Student: The target is the Rho termination factor N-terminal domain-containing protein from Anaerostipes.

Target sequence: MVIMRLANIEREVPEDQVSRFRAKGYHIVGGSAENTEEKVSLAELKLEELKAMAKERGLQNYSSCNKEELLARLAGEADDGC

Starting binder: SEEAAADIVEDILVLVGIKLINKMEKMVKKGASKKELLKYYLMAVKMFDKIANDFIKQFSPSIRIRLKKLQRQIKRSMLRNFLRLKAIIEKRNQ

This is the structural model for those sequences.
Amino acid sequence: MVIMRLANIEREVPEDQVSRFRAKGYHIVGGSAENTEEKVSLAELKLEELKAMAKERGLQNYSSCNKEELLARLAGEADDGC
Amino acid sequence: SEEAAADIVEDILVLVGIKLINKMEKMVKKGASKKELLKYYLMAVKMFDKIANDFIKQFSPSIRIRLKKLQRQIKRSMLRNFLRLKAIIEKRNQ
């Protein structure tokens, strides 16, 4: 599997399919899944930023929320604790 | 064929994701605040999930697994671009 990008979207593509996706306009941006380790670490840091945003907004019980739950609560669509 | 339909759905989902991210970029160019960008991002993720789930439920289990994986990858790109654009707004305010 390699990571390919079209405009602002990245996706995994089997290596035997790379030529097909290049014809669609994709280009390779990463090698194996091992090359995406830094992106995963950045995602985890993003959770801490979301918790700080929830604290700033005065939300309660945000420490147990996942990213999608925190984002929904920050938009005011869910006031329930996680 | 179901395989050909799945390929078409994948292309549709990628294009929808691109369009949603392009809207965020346009908002930032027009001077949107961090709060406005966040509000749009959350609505965009919900809308994307609804569109994706409506397509995906029509396929066999093996193809649904494939399409759900793509759905997660597109949402990951949406989040990455939201955070990039948020950082751009923060830099302007310095």
């Amino acid at each position: 599997m390699v990571i390919m990008r079209l405009a602002n979207i990245e996706r995994e593509v089997p290596e035997d399919q790379v030529s097909r996706f290049r014809a669609k306009g994709y280009h390779i941006v990463g090698g194996s899944a091992e090359n995406t380790e830094e992106k995963v670490s950045l995602a985890e840091l993003k959770l801490e930023e979301l918790k700080a945003m929830a604290k700033e907004r005065g939300l309660q019980n945000y420490s147990s929320c996942n990213k999608e739950e925190l984002l929904a609560r920050l938009a005011g669509e869910a006031d329930d604790g996680c | 064929s179901e395989e050909a339909a799945a390929d078409i759905v994948e292309d549709i989902l990628v294009l929808v994701g691109i369009k949603l991210i392009n809207k965020m970029e346009k908002m930032v160019k027009k001077g949107a605040s961090k709060k406005e960008l966040l509000k749009y991002y959350l609505m965009a993720v919900k809308m994307f999930d609804k569109i994706a789930n409506d397509f995906i439920k029509q396929f066999s289990p093996s193809i649904r697994i494939r399409l759900k994986k793509l759905q997660r990858q597109i949402k990951r790109s949406m989040l990455r671009n939201f955070l990039r654009l948020k950082a751009i707004i923060e830099k302007r305010n310095q």

Tutor: Every structure and shift in binding here is a prediction, not a measurement.

Student: What does the first trial, K86R in the binder's helix 3, do?

Tutor: It is predicted to strengthen binding and becomes the running best. The lysine has no lasting contact, whereas arginine lies against target L45 and forms a salt bridge with target E49. The binder also shifts, bringing its L38 against target E49 and its L42 against target A52 and E56. Arginine's reach and broad charged tip may help anchor this arrangement.

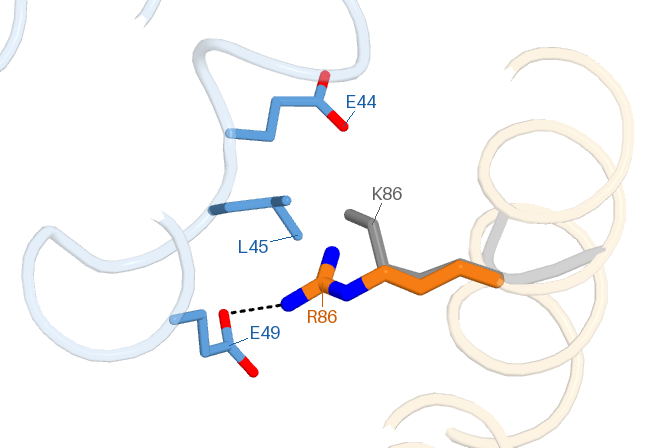
K86R near target E44, L45 and E49, with the old binder overlaid on the new pose, the old side chain gray, the new orange and target residues blue. Dashes in these pictures mark polar contacts in a single prediction; some don't hold up in repeat predictions, and the text doesn't count them.

Student: What about G17A/K46R, in helices 1 and 2?

Tutor: Predicted affinity is about the same, so neither is kept. Both original residues only graze the target. Alanine now rests on target I9 and arginine pairs with target E56, so added contacts need not bring a gain.

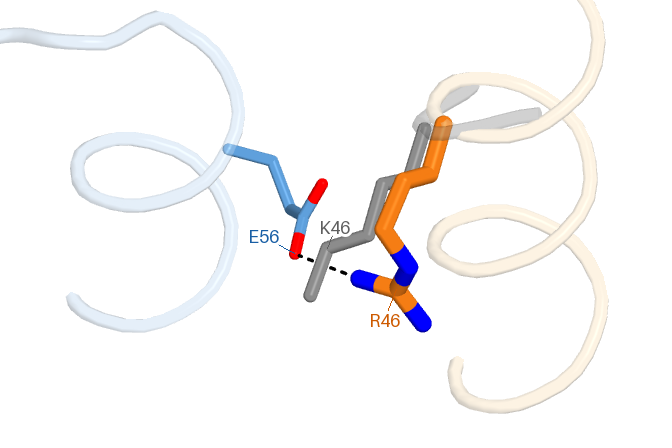
K46R with target E56.

Student: And F82M, in helix 3?

Tutor: It scores level with the running best and is set aside. Phenylalanine only brushes target L45 and M53, and methionine finds no regular partner, so there seems little to lose.

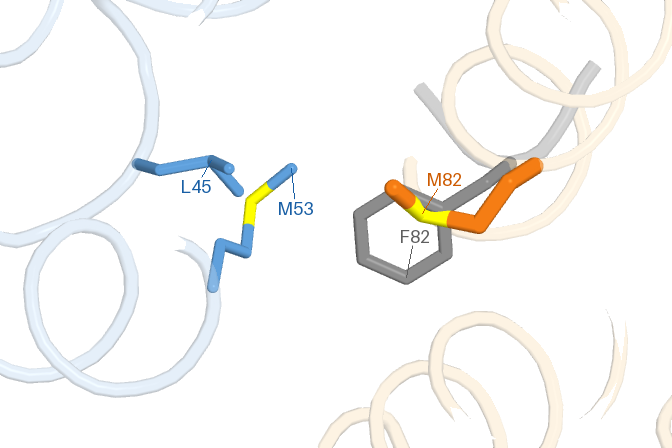
F82M with target L45 and M53.

Student: How does L38E/R80K fare, in helices 2 and 3?

Tutor: Predicted binding is weaker, and the pair is dropped. Unlike leucine, glutamate does not sit against target E49, perhaps because like charges repel. Lysine keeps arginine's salt bridge to target E10 but not to E34. The pose moves, separating binder L42 from target A52 and binder R86 from target L45 and E49. Either change could be responsible.

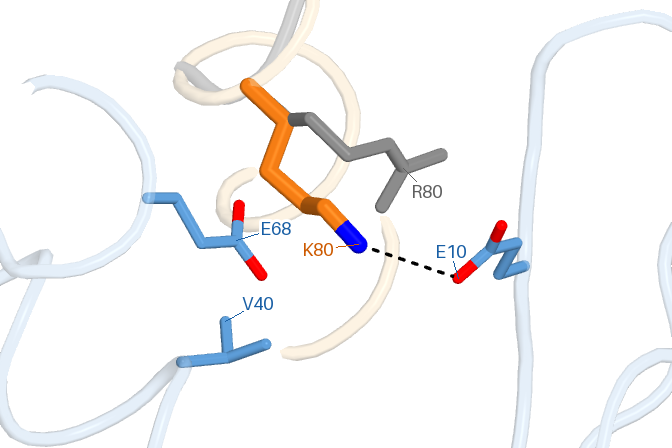
R80K with target E10, V40 and E68, the old binder overlaid on the new pose.

Student: What happens with G17A/I21V, both in helix 1?

Tutor: Predicted affinity is higher, and both join K86R in the running best. Alanine adds a methyl group against target I9, while the smaller valine keeps isoleucine's contact with target N8. Binder Q73 trades packing against target R11 for a further hydrogen bond to target E12. The helix may fit more snugly, but neither change is tested alone.

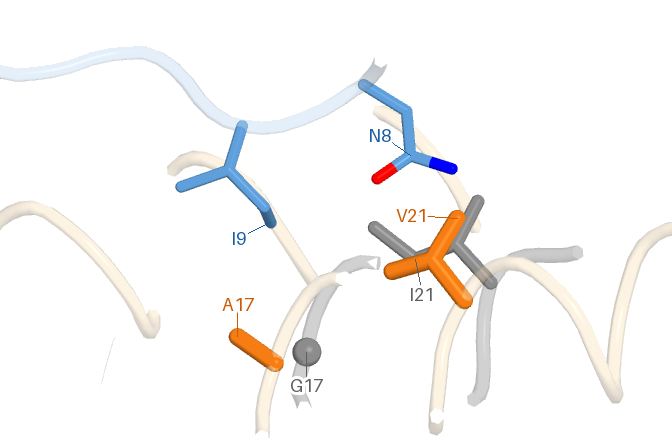
G17A and I21V with target N8 and I9.

Student: What does M43K do in helix 2?

Tutor: Predicted binding holds steady, so the running best stands. Neither methionine nor lysine engages the target consistently.

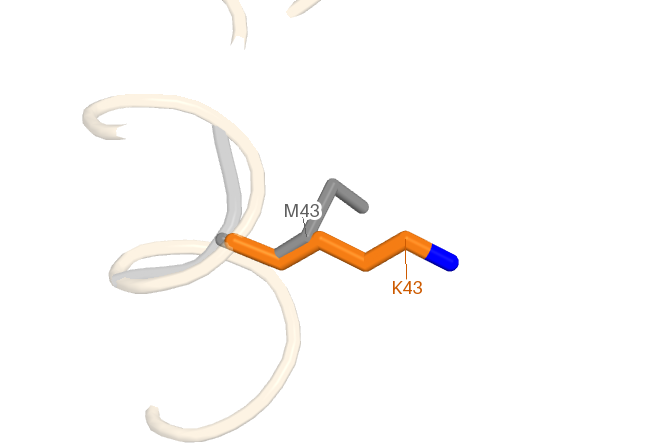
M43K, with no target residue close enough to draw.

Student: And V14W, in helix 1?

Tutor: It scores far below the running best and is discarded. Valine nestles against target I9, but with tryptophan the binder cannot be placed reliably. The bulky ring probably lacks room.

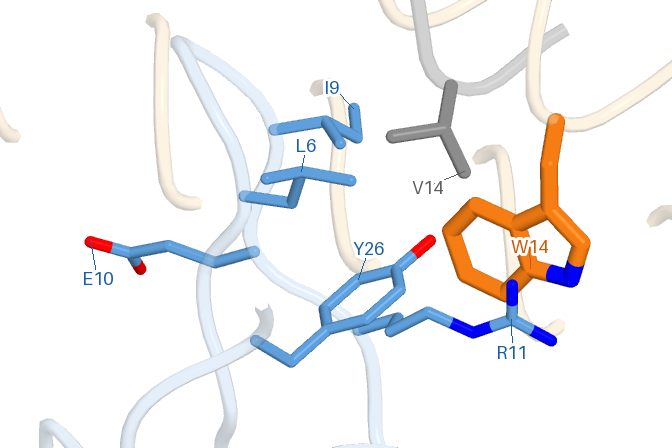
V14W with target L6, I9, E10, R11 and Y26.

Student: How about V14L/I18S, on the same helix?

Tutor: Predicted affinity is lower, so neither stays. Leucine reaches beyond target I9 to L6, R11 and Y26. Serine, however, replaces isoleucine's packing across target L6, A7 and I9 with a hydrogen bond to target N8. Losing that nonpolar cover is a plausible cost, although leucine might also crowd its site.

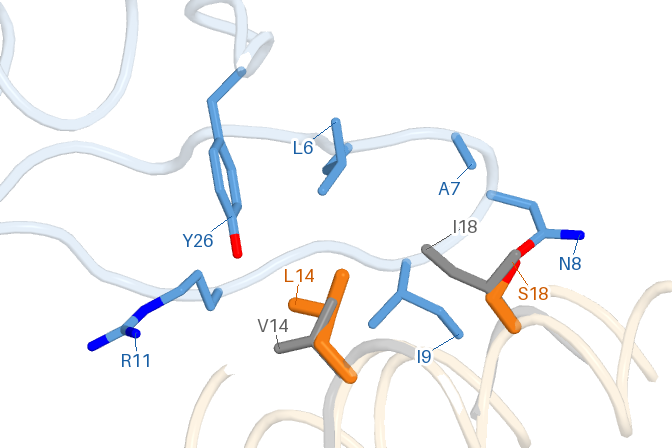
V14L and I18S with target L6, A7, N8, I9, R11 and Y26.

Student: What comes of E25A/S77H, in helices 1 and 3?

Tutor: The pair is predicted to weaken binding greatly and is rejected. No dependable pose emerges. Beforehand, binder E25 only skims target N8, while binder S77 touches target I9 and hydrogen-bonds to the backbone of target E10. Histidine may be too large for such close quarters, though its effect is not isolated.

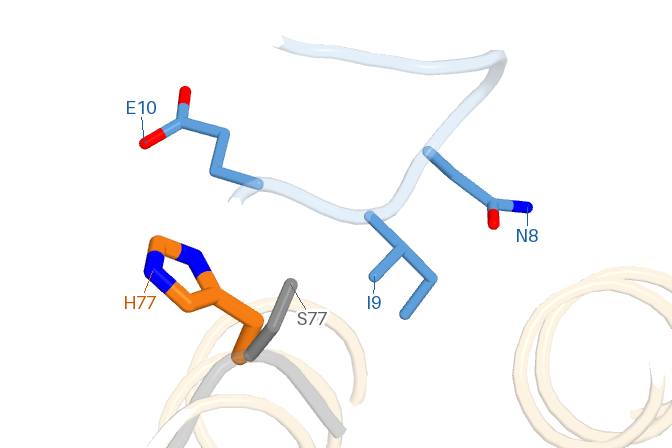
S77H with target N8, I9 and E10.

Student: And Q73N/R80H, both in helix 3?

Tutor: Predicted affinity hardly moves, and the pair is not adopted. The shorter asparagine retains glutamine's packing and backbone hydrogen bond at target E12. Histidine gives up arginine's salt bridge to target E10 and merely grazes target E38, while binder S77 gains packing against E10. That bridge may be dispensable, or its loss offset.

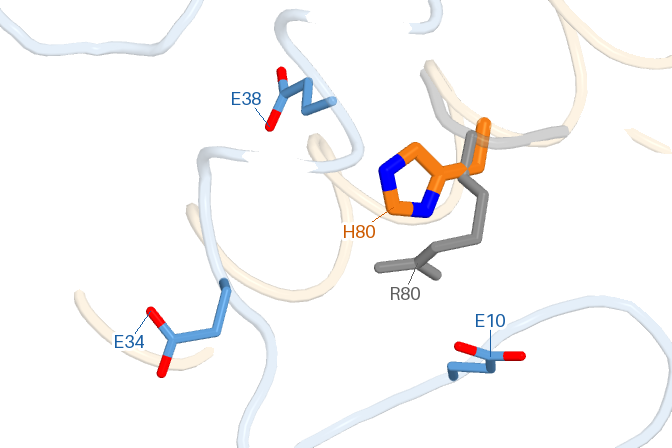
R80H with target E10, E34 and E38.

Student: What about K23Q/M43K, in helices 1 and 2?

Tutor: It scores alongside the running best, which stays. Neither position holds on to the target before or after.

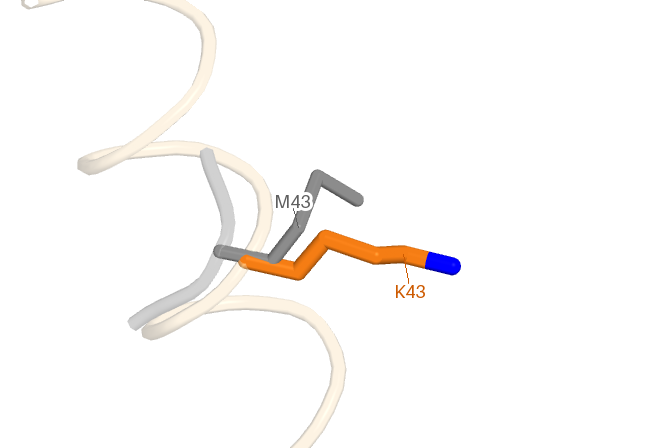
M43K, with no target residue within drawing range.

Student: And K26R/K46R, on those same helices?

Tutor: Predicted binding is similar, so neither is carried forward. Position 26 has no stable partner with either residue, and binder R46 again turns a glancing contact with target E56 into a salt bridge without evident benefit.

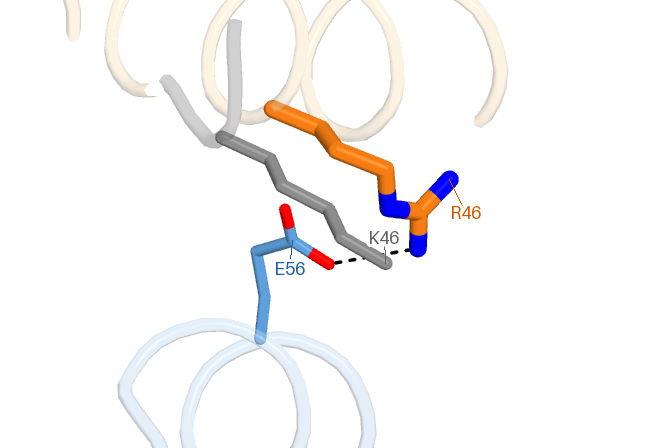
K46R beside target E56.

Student: How does I65K do, in helix 3?

Tutor: Predicted affinity is essentially unchanged, and isoleucine stays. Neither the nonpolar nor the charged side chain makes a persistent target contact.

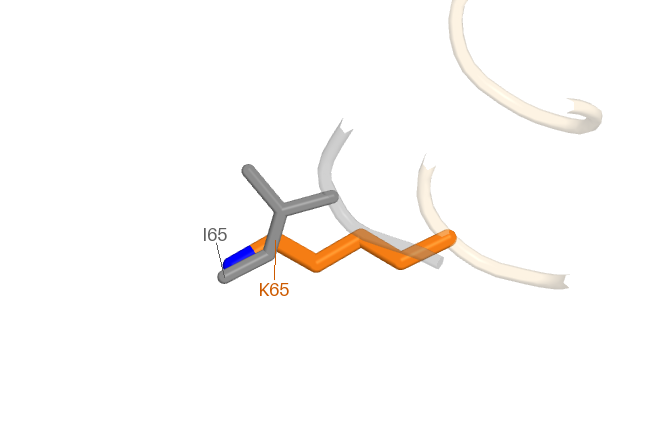
I65K, with no target residue near enough to show.

Student: What follows from L42M/Q73H, in helices 2 and 3?

Tutor: It scores below the running best and is dropped. The pose shifts, and methionine loses leucine's packing against target M53 and E56. Histidine still touches and hydrogen-bonds to target E12, but misses the backbone bond that both glutamine and asparagine make. Either loss could matter.

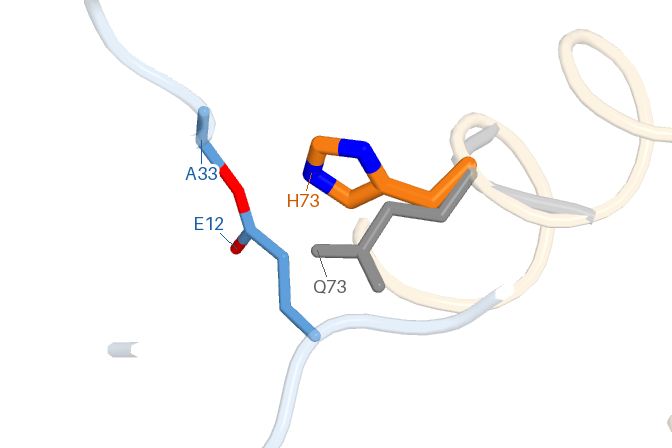
Q73H with target E12 and A33, the old binder overlaid on the new pose.

Student: What does K26R do alone?

Tutor: It makes no appreciable difference to predicted binding and is left out. The charge is preserved, and neither side chain settles on the target.

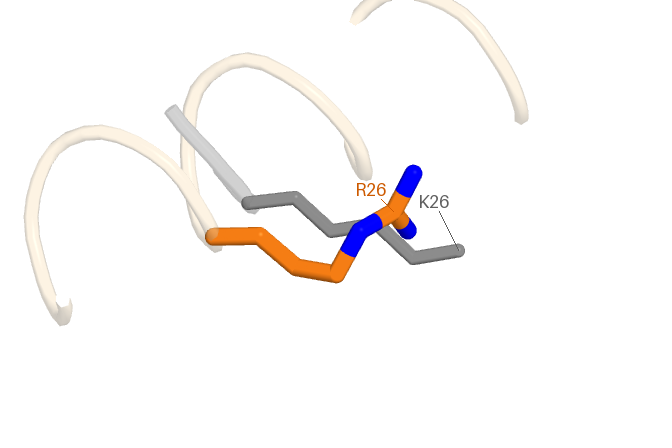
K26R, with no target residue close enough to appear.

Student: And K46R/N81S, in helices 2 and 3?

Tutor: Predicted binding is weaker, so the running best remains. Arginine bridges to target E56 as before, but serine loses asparagine's hydrogen bond to the backbone of target N8, probably because it is too short.

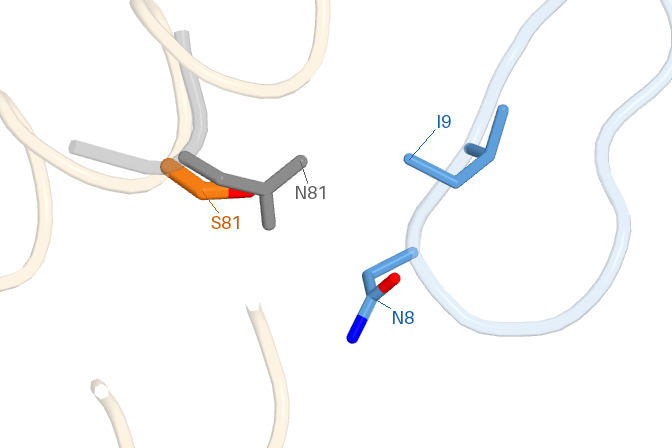
N81S with target N8 and I9.

Student: What about K46R by itself?

Tutor: It scores about the same as the running best and is not kept. The salt bridge to target E56 again replaces lysine's faint contact. This points to N81S as the cause of the previous trial's decline.

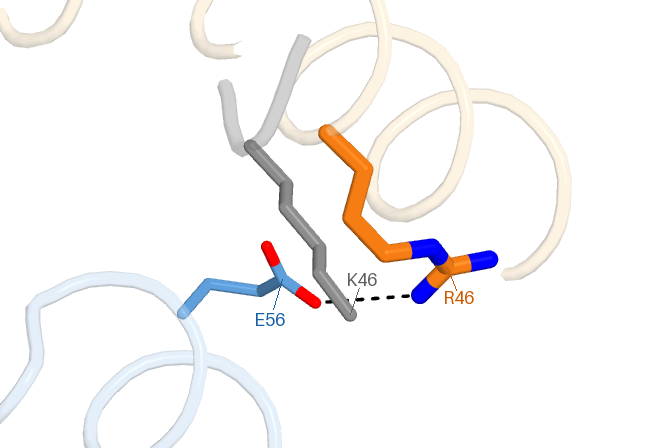
K46R and target E56.

Student: How does K34S/M43K fare, both in helix 2?

Tutor: Predicted affinity is much higher, making this the running best. Neither position has a lasting target contact before or after. Elsewhere, binder R76 gains packing against target V40, and binder L79 against target V40 and S41. Binder L83 leaves target S41 and L42, and binder R86 leaves target L45. Since M43K alone is neutral, K34S seems to matter, by itself or in combination, but the contacts do not explain why.

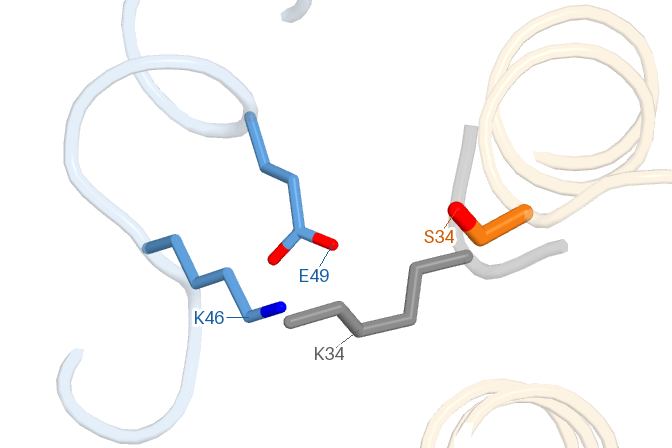
K34S with target K46 and E49.

Student: Which design is best overall?

Tutor: The one carrying G17A/I21V/K34S/M43K/K86R. Its predicted binding is far stronger than the starting binder's, and its interface is modelled with confidence.

Final binder: SEEAAADIVEDILVLVAIKLVNKMEKMVKKGASSKELLKYYLKAVKMFDKIANDFIKQFSPSIRIRLKKLQRQIKRSMLRNFLRLRAIIEKRNQ

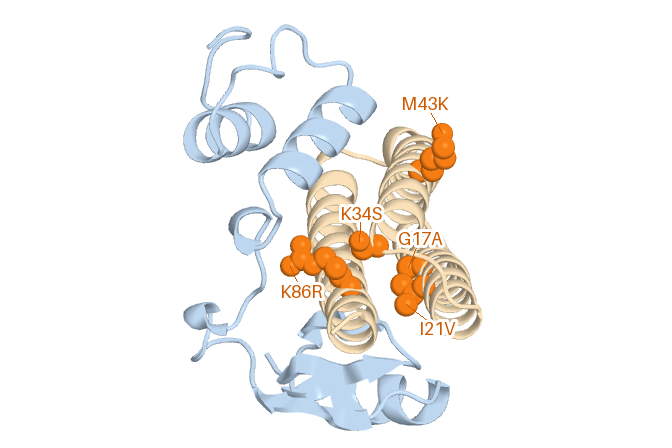
The whole final complex, with the target pale blue, the binder pale orange and side chains that differ from the start as orange spheres.

Student: So what does this target want from a binder?

Tutor: The predictions favor a close nonpolar fit around target I9, supplied by binder V14, A17, I18 and I74, with V21 against target N8. They also favor polar side chains sized to reach the target's backbone: an amide at binder 73 for E12, a small serine at 77 for E10, and asparagine at 81 for N8. Acidic binder D7, E10 and D11 pair with target R20, R11 and K24, though no trial tests them.

Along the target's stretch from V40 to E56, the favored design packs nonpolar binder L38, L42, L79, F82 and L83, with arginine at 86 reaching target E49. It also carries S34 and K43, which appear to act indirectly if at all.

The predictions argue against tryptophan at binder 14 and serine at 81. Paired changes also cast suspicion on serine at 18, glutamate at 38, methionine at 42, and histidine at 73 or 77. Preserving snug packing and backbone hydrogen bonds appears more useful than adding a salt bridge through arginine at 46.